Client: The target is 3-dehydroquinate dehydratase from Lentilactobacillus: MIDIEFNRDKKTVADLIKLAHHQHIPVILSNHDFQATPDQQTLISRFQQMAARNADIAKIAVMPQNSQDVLTLLTATTIANQKLTIPLISMSMGELGKISRITGPQFGSTLSFATVGRASAPGQLSVEDVRKSFKILN

The starting design is an 81-residue minibinder: FRLTTPDASGREVTLDAEPYLGLTEDEAVDKALASGEYQVNVGVALDTTVVELVPIDPDTDEPDYDAPRLVLRLENGRVVR

Predicted starting complex, target first:
């Protein structure tokens, strides 16, 4: 698979998706907001736009400023999963968002990521902790 | 697979999964880290694992999430196409 940032130039993204699909390579469209969490409808619309642009998987990562922002991300993921047929990936980053990295399958997020080898960002979990939590919750 | 594409600046970017085919998760992670070119993320699902290779910008020494990224899928504990 390849991952392409959704917010890049639309023509460039569209051309990359076509190139990948001509070679039978699945595409993740991703968007990262390292500063804030957009509102619920913005997140739902972003997932819908990723699907409408022929993504095989839609991925959103956002930074919470408070606990309500974590709930906004999880609610948007749940609603988008009910509306869309493609797999979704979502996370609320930082210490506040840590719970979203282990509860993803319960809210419609297919994958949870952990950084390896380099210093992790605040709120990241080890691969072992994510696997252990997934076994407990699923 | 191997995919070559220009980025927005016209530079060529190559995404090549061939060196990782048949490797275990740990082997793929170790290979990618040893290159010095990537931040490595492991994605976990119920039945599968993925390994995401995020290019490090040589000028800033930081991961570049705006760059196209290779995401290696594992089946039965080994990297597949």
């Amino acid at each position: 698979m390849i991952d392409i940032e959704f917010n890049r130039d639309k023509k460039t993204v569209a051309d990359l998706i076509k190139l990948a699909h001509h070679q039978h390579i699945p595409v993740i469209l991703s968007n990262h907001d390292f500063q804030a969490t957009p509102d619920q409808q913005t997140l739902i619309s972003r997932f819908q736009q990723m699907a409408a642009r022929n993504a095989d998987i839609a991925k959103i990562a956002v930074m919470p400023q408070n606990s309500q922002d974590v709930l906004t991300l999880l609610t948007a993921t749940t609603i988008a999963n009910q509306k869309l047929t493609i797999p979704l990936i979502s996370m609320s980053m930082g210490e506040l968002g840590k719970i979203s990295r282990i509860t993803g399958p319960q809210f419609g997020s297919t994958l949870s990521f952990a950084t390896v080898g380099r210093a992790s960002a605040p709120g990241q979990l080890s691969v072992e902790d994510v696997r252990k939590s997934f076994k407990i919750l699923n | 697979f191997r995919l070559t594409t220009p980025d927005a600046s016209g530079r060529e970017v190559t995404l090549d999964a061939e060196p990782y085919l048949g490797l275990t998760e740990d082997e793929a992670v170790d290979k990618a880290l040893a290159s010095g070119e990537y931040q490595v993320n492991v994605g976990v699902a119920l039945d599968t694992t993925v390994v995401e290779l995020v290019p490090i910008d040589p000028d800033t020494d930081e991961p570049d999430y705006d760059a196209p990224r290779l995401v290696l899928r594992l089946e039965n504990g080994r990297v597949v196409r």

Where does it sit?

Consultant: Binder strand 3, around positions 40 to 44, pairs backbone to backbone with target S112 to V116, beside the target helix carrying V127 and R131. Binder strand 5 pairs with target M1 and D3, while the binder's N-terminus covers target I2, L19 and I25. All structures and binding outcomes here are computed, and none has been tested experimentally.

Client: Is a variant with V to F at position 42, I to D at 56 and L to W at 70 a poorer binder?

Consultant: Yes, it is predicted to be far poorer. F42 keeps valine's contacts and W70 reaches target M1, I2 and I25, but binder F1, L3 and L15 lose contacts on that patch, perhaps through crowding. D56 also leaves target R118. The starting design remains the current lead.

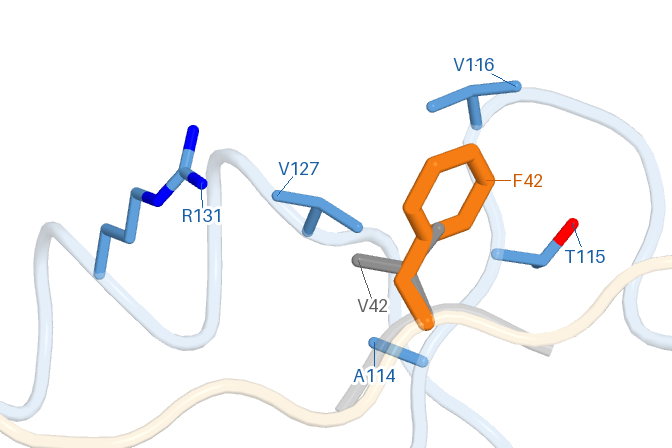
V to F at position 42 near target V116 and V127, with the old side chain gray, the new one orange and target residues blue. Only one of the repeated predictions is pictured each time, with dashes for its possible hydrogen bonds; the discussion ignores those that don't recur across predictions.

Client: With V to A at position 42, A to W at 45 and L to A at 72, would it hold more firmly?

Consultant: No, far less firmly in the prediction, which finds no reliable binding pose. Alanine may underfill the space by target V116 and V127, or tryptophan may crowd target L111.

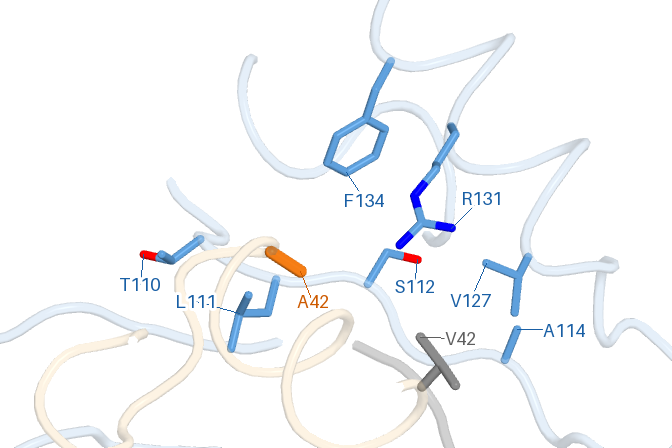
V to A at position 42, laid onto the earlier design's pose, near target A114 and V127.

Client: Is the effect of Y to M at position 65 and D to W at 66 positive, negative or null?

Consultant: Essentially null for predicted affinity, so neither is kept. W66 replaces an acid near target E5 and lies against target E5, N7 and R8. Possibly offsetting that, M65 loses target H32, and binder R69 loses its salt bridge to target D3 and hydrogen bond to target S30.

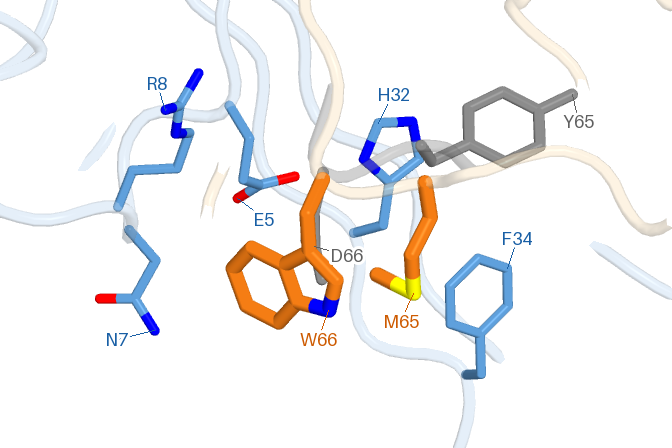
D to W at position 66 and Y to M at 65, with target E5, R8, H32 and F34.

Client: True or false: G to I at position 43, Y to L at 65 and L to K at 70 would boost affinity.

Consultant: False; predicted affinity falls sharply, and no dependable pose emerges. G43 sits within the pairing strand, grazing target L111 to F113, so a branched side chain might obstruct pairing. The other edits could also contribute.

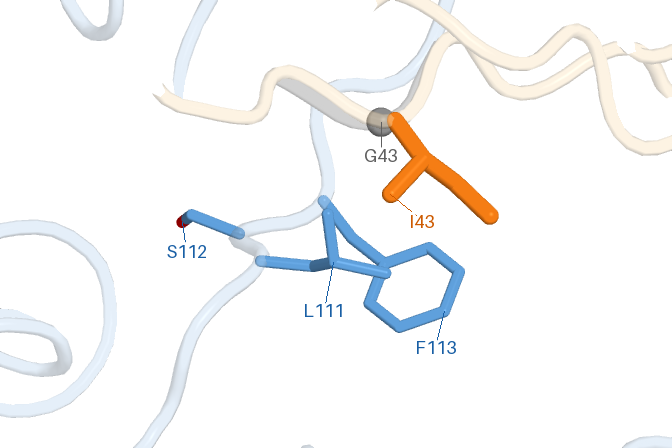
G to I at position 43, beside target L111, S112 and F113.

Client: Do L to E at position 15, V to L at 42 and T to V at 49 make a poorer binder?

Consultant: Yes, a poorer one as modelled. L42 keeps the same partners, but E15 gives up leucine's nonpolar contact with target I2. V49 lacks threonine's hydroxyl, and the hydrogen bond to target R131 goes. Either loss could matter.

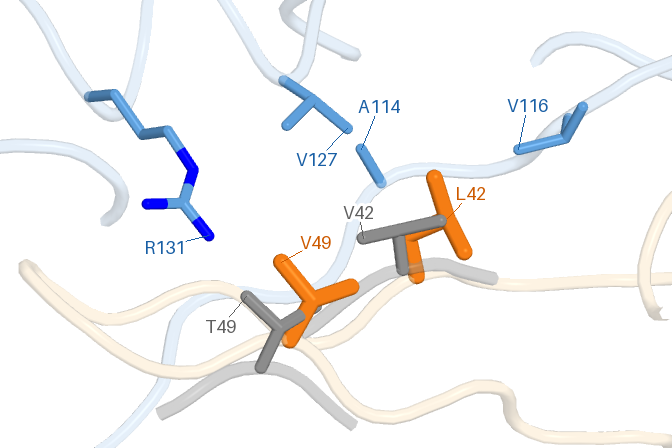
V to L at position 42 and T to V at 49, with target V116, V127 and R131.

Client: Would L to M at position 3 and V to I at 42 give a firmer hold?

Consultant: No, the predicted hold is about as firm as before. M3 adds target A20 to leucine's contacts, and I42 matches valine's. Both preserve nonpolar character, which may explain the tolerance, but neither is carried forward.

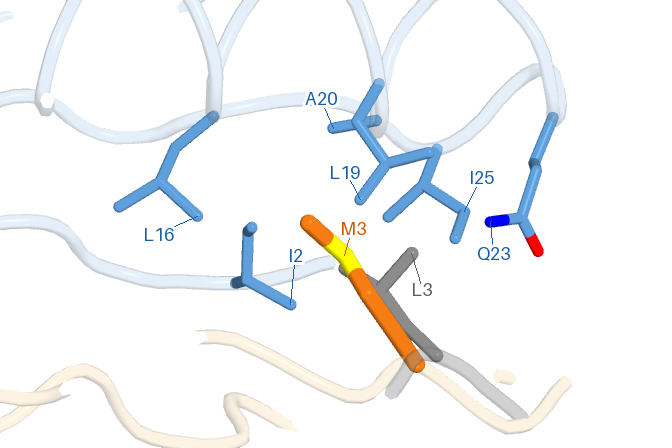
L to M at position 3, among target I2, L19, A20 and I25.

Client: What is the effect on affinity of S to T at position 35 and D to L at 66?

Consultant: Positive in the prediction, and this variant becomes the current lead. Position 35 has no lasting target contact either way. L66 rests against target E5 and H32, where aspartate puts two negative charges together, so relief of repulsion plus packing is the likelier explanation.

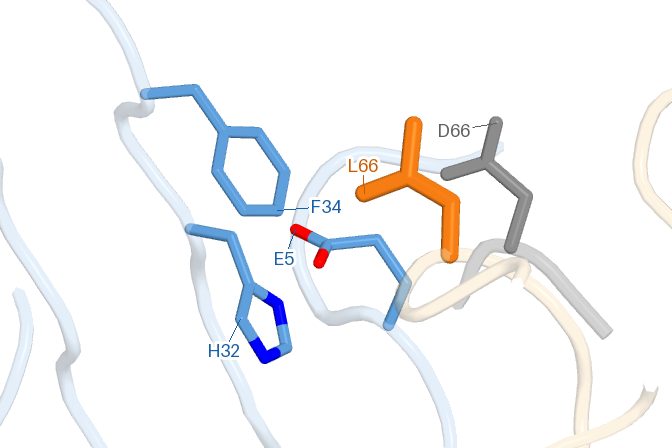
D to L at position 66, beside target E5, H32 and F34.

Client: True or false: V to A at position 44 and R to N at 81 would raise affinity.

Consultant: False; computed affinity goes down. A44 keeps the backbone bond to target S112 but loses valine's contacts with target V130, R131 and F134. Position 81 has no stable partner in either design, which points to the shortened side chain at 44.

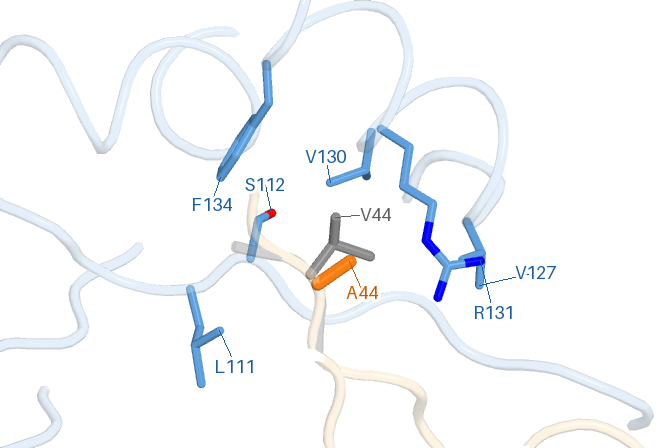
V to A at position 44, with target S112, V130, R131 and F134.

Client: Is the variant with D to E at position 7 and D to A at 61 a poorer binder?

Consultant: Yes, it is expected to be poorer. E7 trades a backbone hydrogen bond to target R8 for a salt bridge, while A61 forfeits a salt bridge with target R118. Binder L66 also loses target H32. The new charge pair apparently fails to compensate.

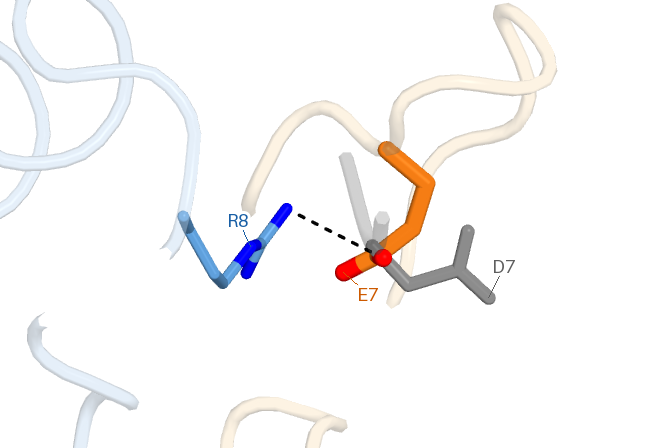
D to E at position 7, beside target R8.

Client: With A to V at position 17, K to R at 31 and E to M at 52, would it hold more firmly?

Consultant: Yes, more firmly by prediction, and all three enter the current lead. Only position 52 contacts the target. Glutamate there bridges to target K59 but lies near acidic target D3; methionine touches that aspartate without repulsion and keeps target F113. Removing the charge conflict plausibly outweighs the lost bridge.

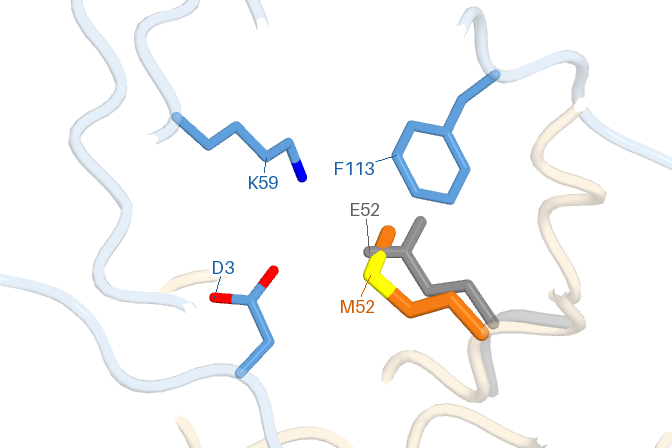
E to M at position 52, with target D3, K59 and F113.

Client: Positive, negative or null: E to R at position 25, A to L at 45 and R to H at 81?

Consultant: Negative for modelled affinity. R25 turns a salt bridge with target R131 into a meeting of positive charges, and H81 loses a hydrogen bond to the backbone of target H24. L45 gains packing against target T110 and L111, but the variant is dropped.

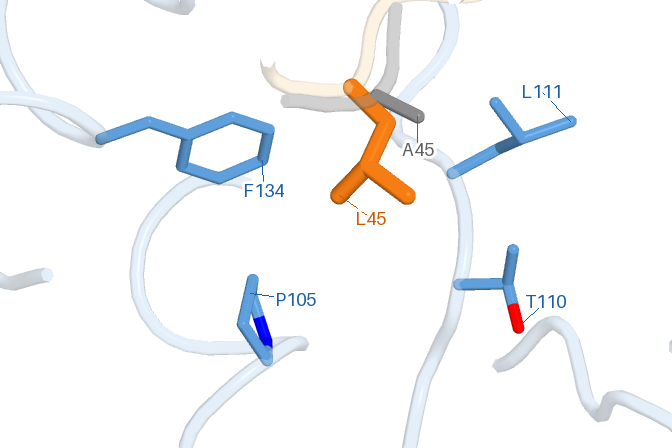
A to L at position 45, near target T110, L111 and F134.

Client: True or false: L to P at position 3, A to T at 45 and T to L at 49 would boost affinity.

Consultant: False; predicted affinity drops steeply. P3 touches target L16 instead of L19, A20 and I25, and proline generally suits strands poorly. L49 loses the hydrogen bond to target R131. T45's contact with target L111 seems small compensation.

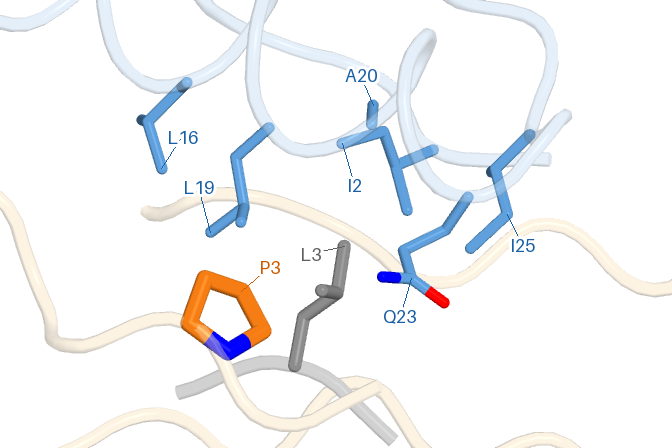
L to P at position 3, with target L16, L19, A20 and I25.

Client: Do A to S at position 8, E to R at 37 and L to F at 74 give a poorer binder?

Consultant: No, a better one in the prediction, and it becomes the current lead. Position 8 still only brushes target R8, and the other two make no lasting target contact, so their own contacts don't explain it. Elsewhere, binder V44 gains target F134, and binder R81 bonds to the backbone of target Q23.

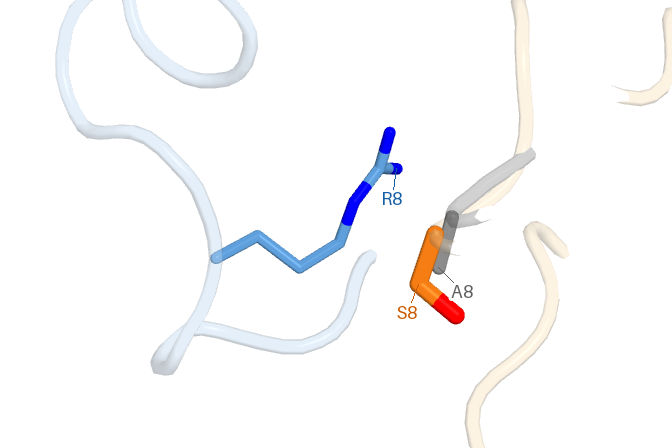
A to S at position 8, near target R8.

Client: Would G to M at position 43, R to V at 73 and R to Q at 81 tighten the hold?

Consultant: No, the modelled hold is far weaker. M43 reaches target L111 and F113, but binder V50 loses that phenylalanine, suggesting that bulk at 43 disturbs existing packing. V73 retains target M1, while Q81 loses the bond to target Q23.

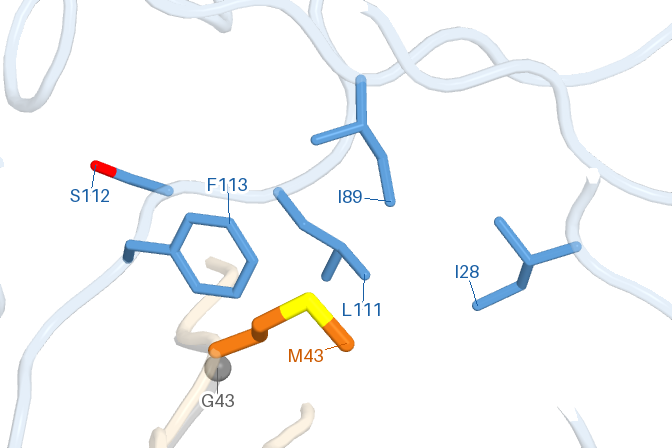
G to M at position 43, beside target L111, S112 and F113.

Client: How do P to W at position 6, V to M at 40 and R to S at 81 affect affinity?

Consultant: Negatively, as computed. W6 and M40 preserve their backbone bonds, and M40 adds packing against target V116. However, S81 loses target Q23, binder V44 loses target F134, and binder A45 loses target L111, which together may account for the decline.

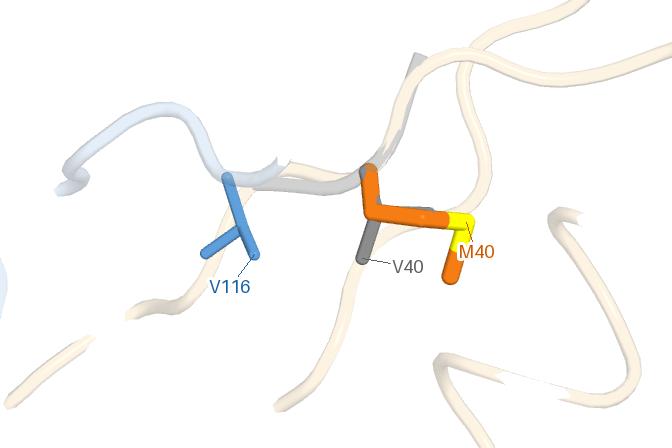
V to M at position 40, beside target V116.

Client: True or false: V to W at position 40, V to M at 42 and L to Y at 66 would improve affinity.

Consultant: False; expected affinity is much lower. W40 touches target V116 but loses the backbone bond to it, and M42 no longer packs there, suggesting disrupted strand pairing. Y66 swaps target H32 for R8, and binder E25 loses its bridge to target R131.

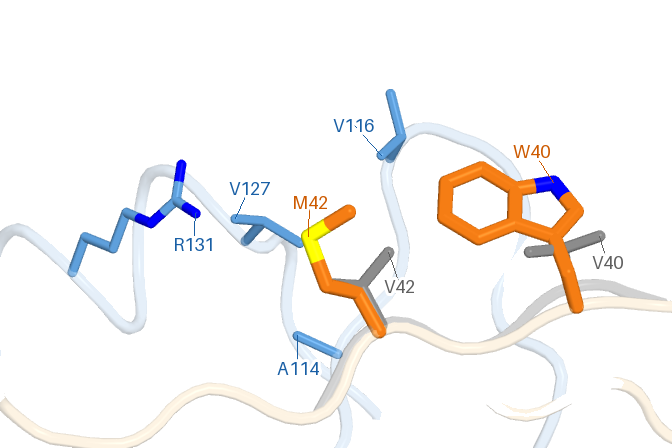
V to M at position 42 and V to W at 40, with target A114, V116 and V127.

Client: Is a variant with L to F at position 3, N to M at 41 and L to A at 66 a poorer binder?

Consultant: Yes, it is predicted to be poorer. F3 adds target I2 and L16, but M41 exchanges a hydrogen bond to target T115 for contact with target F113, and A66 gives up packing against target E5 and H32. Those losses may outweigh the gains.

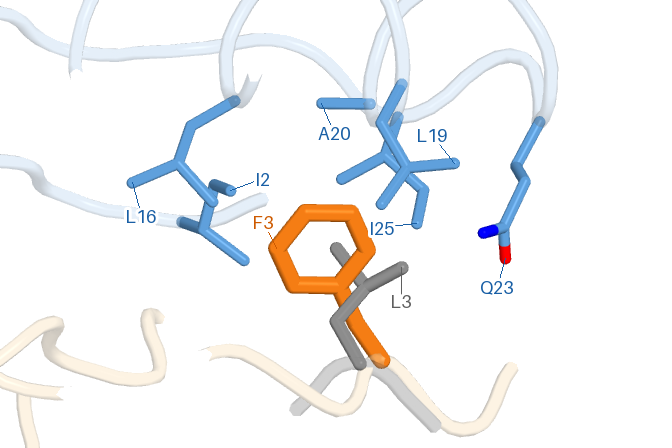
L to F at position 3, among target I2, L16, L19, A20 and I25.

Client: Which design comes out best overall?

Consultant: The current lead, predicted to bind far better than the start, with a confidently modelled interface. It carries A to S at position 8, A to V at 17, K to R at 31, S to T at 35, E to R at 37, E to M at 52, D to L at 66 and L to F at 74: FRLTTPDSSGREVTLDVEPYLGLTEDEAVDRALATGRYQVNVGVALDTTVVMLVPIDPDTDEPDYLAPRLVLRFENGRVVR

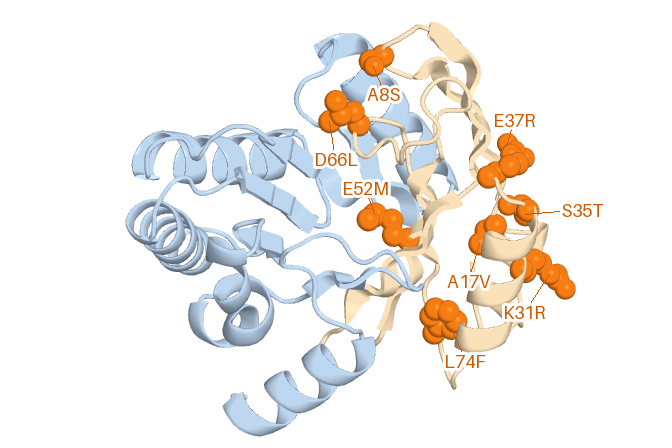
The final complex, with the target pale blue, the binder pale orange and side chains that differ from the start as orange spheres.

Client: What does this target want from a binder?

Consultant: The predictions favor backbone pairing through binder positions 40, 42, 44, 69 and 71, with compact side chains along strand 3: valine at 40 and 44, valine or isoleucine at 42, and glycine at 43. They favor leucine or methionine at 3, and uncharged M52 and L66 beside the target's acidic D3 and E5. Polar links appear worth keeping too: binder E25 and T49 to target R131, binder N41 to target T115, and binder R81 to the target backbone near Q23.

They disfavor bulk at 40 and 43, trimming 44, proline at 3, and like charges facing each other. Since every variant combines edits, each preference for a single position remains an inference.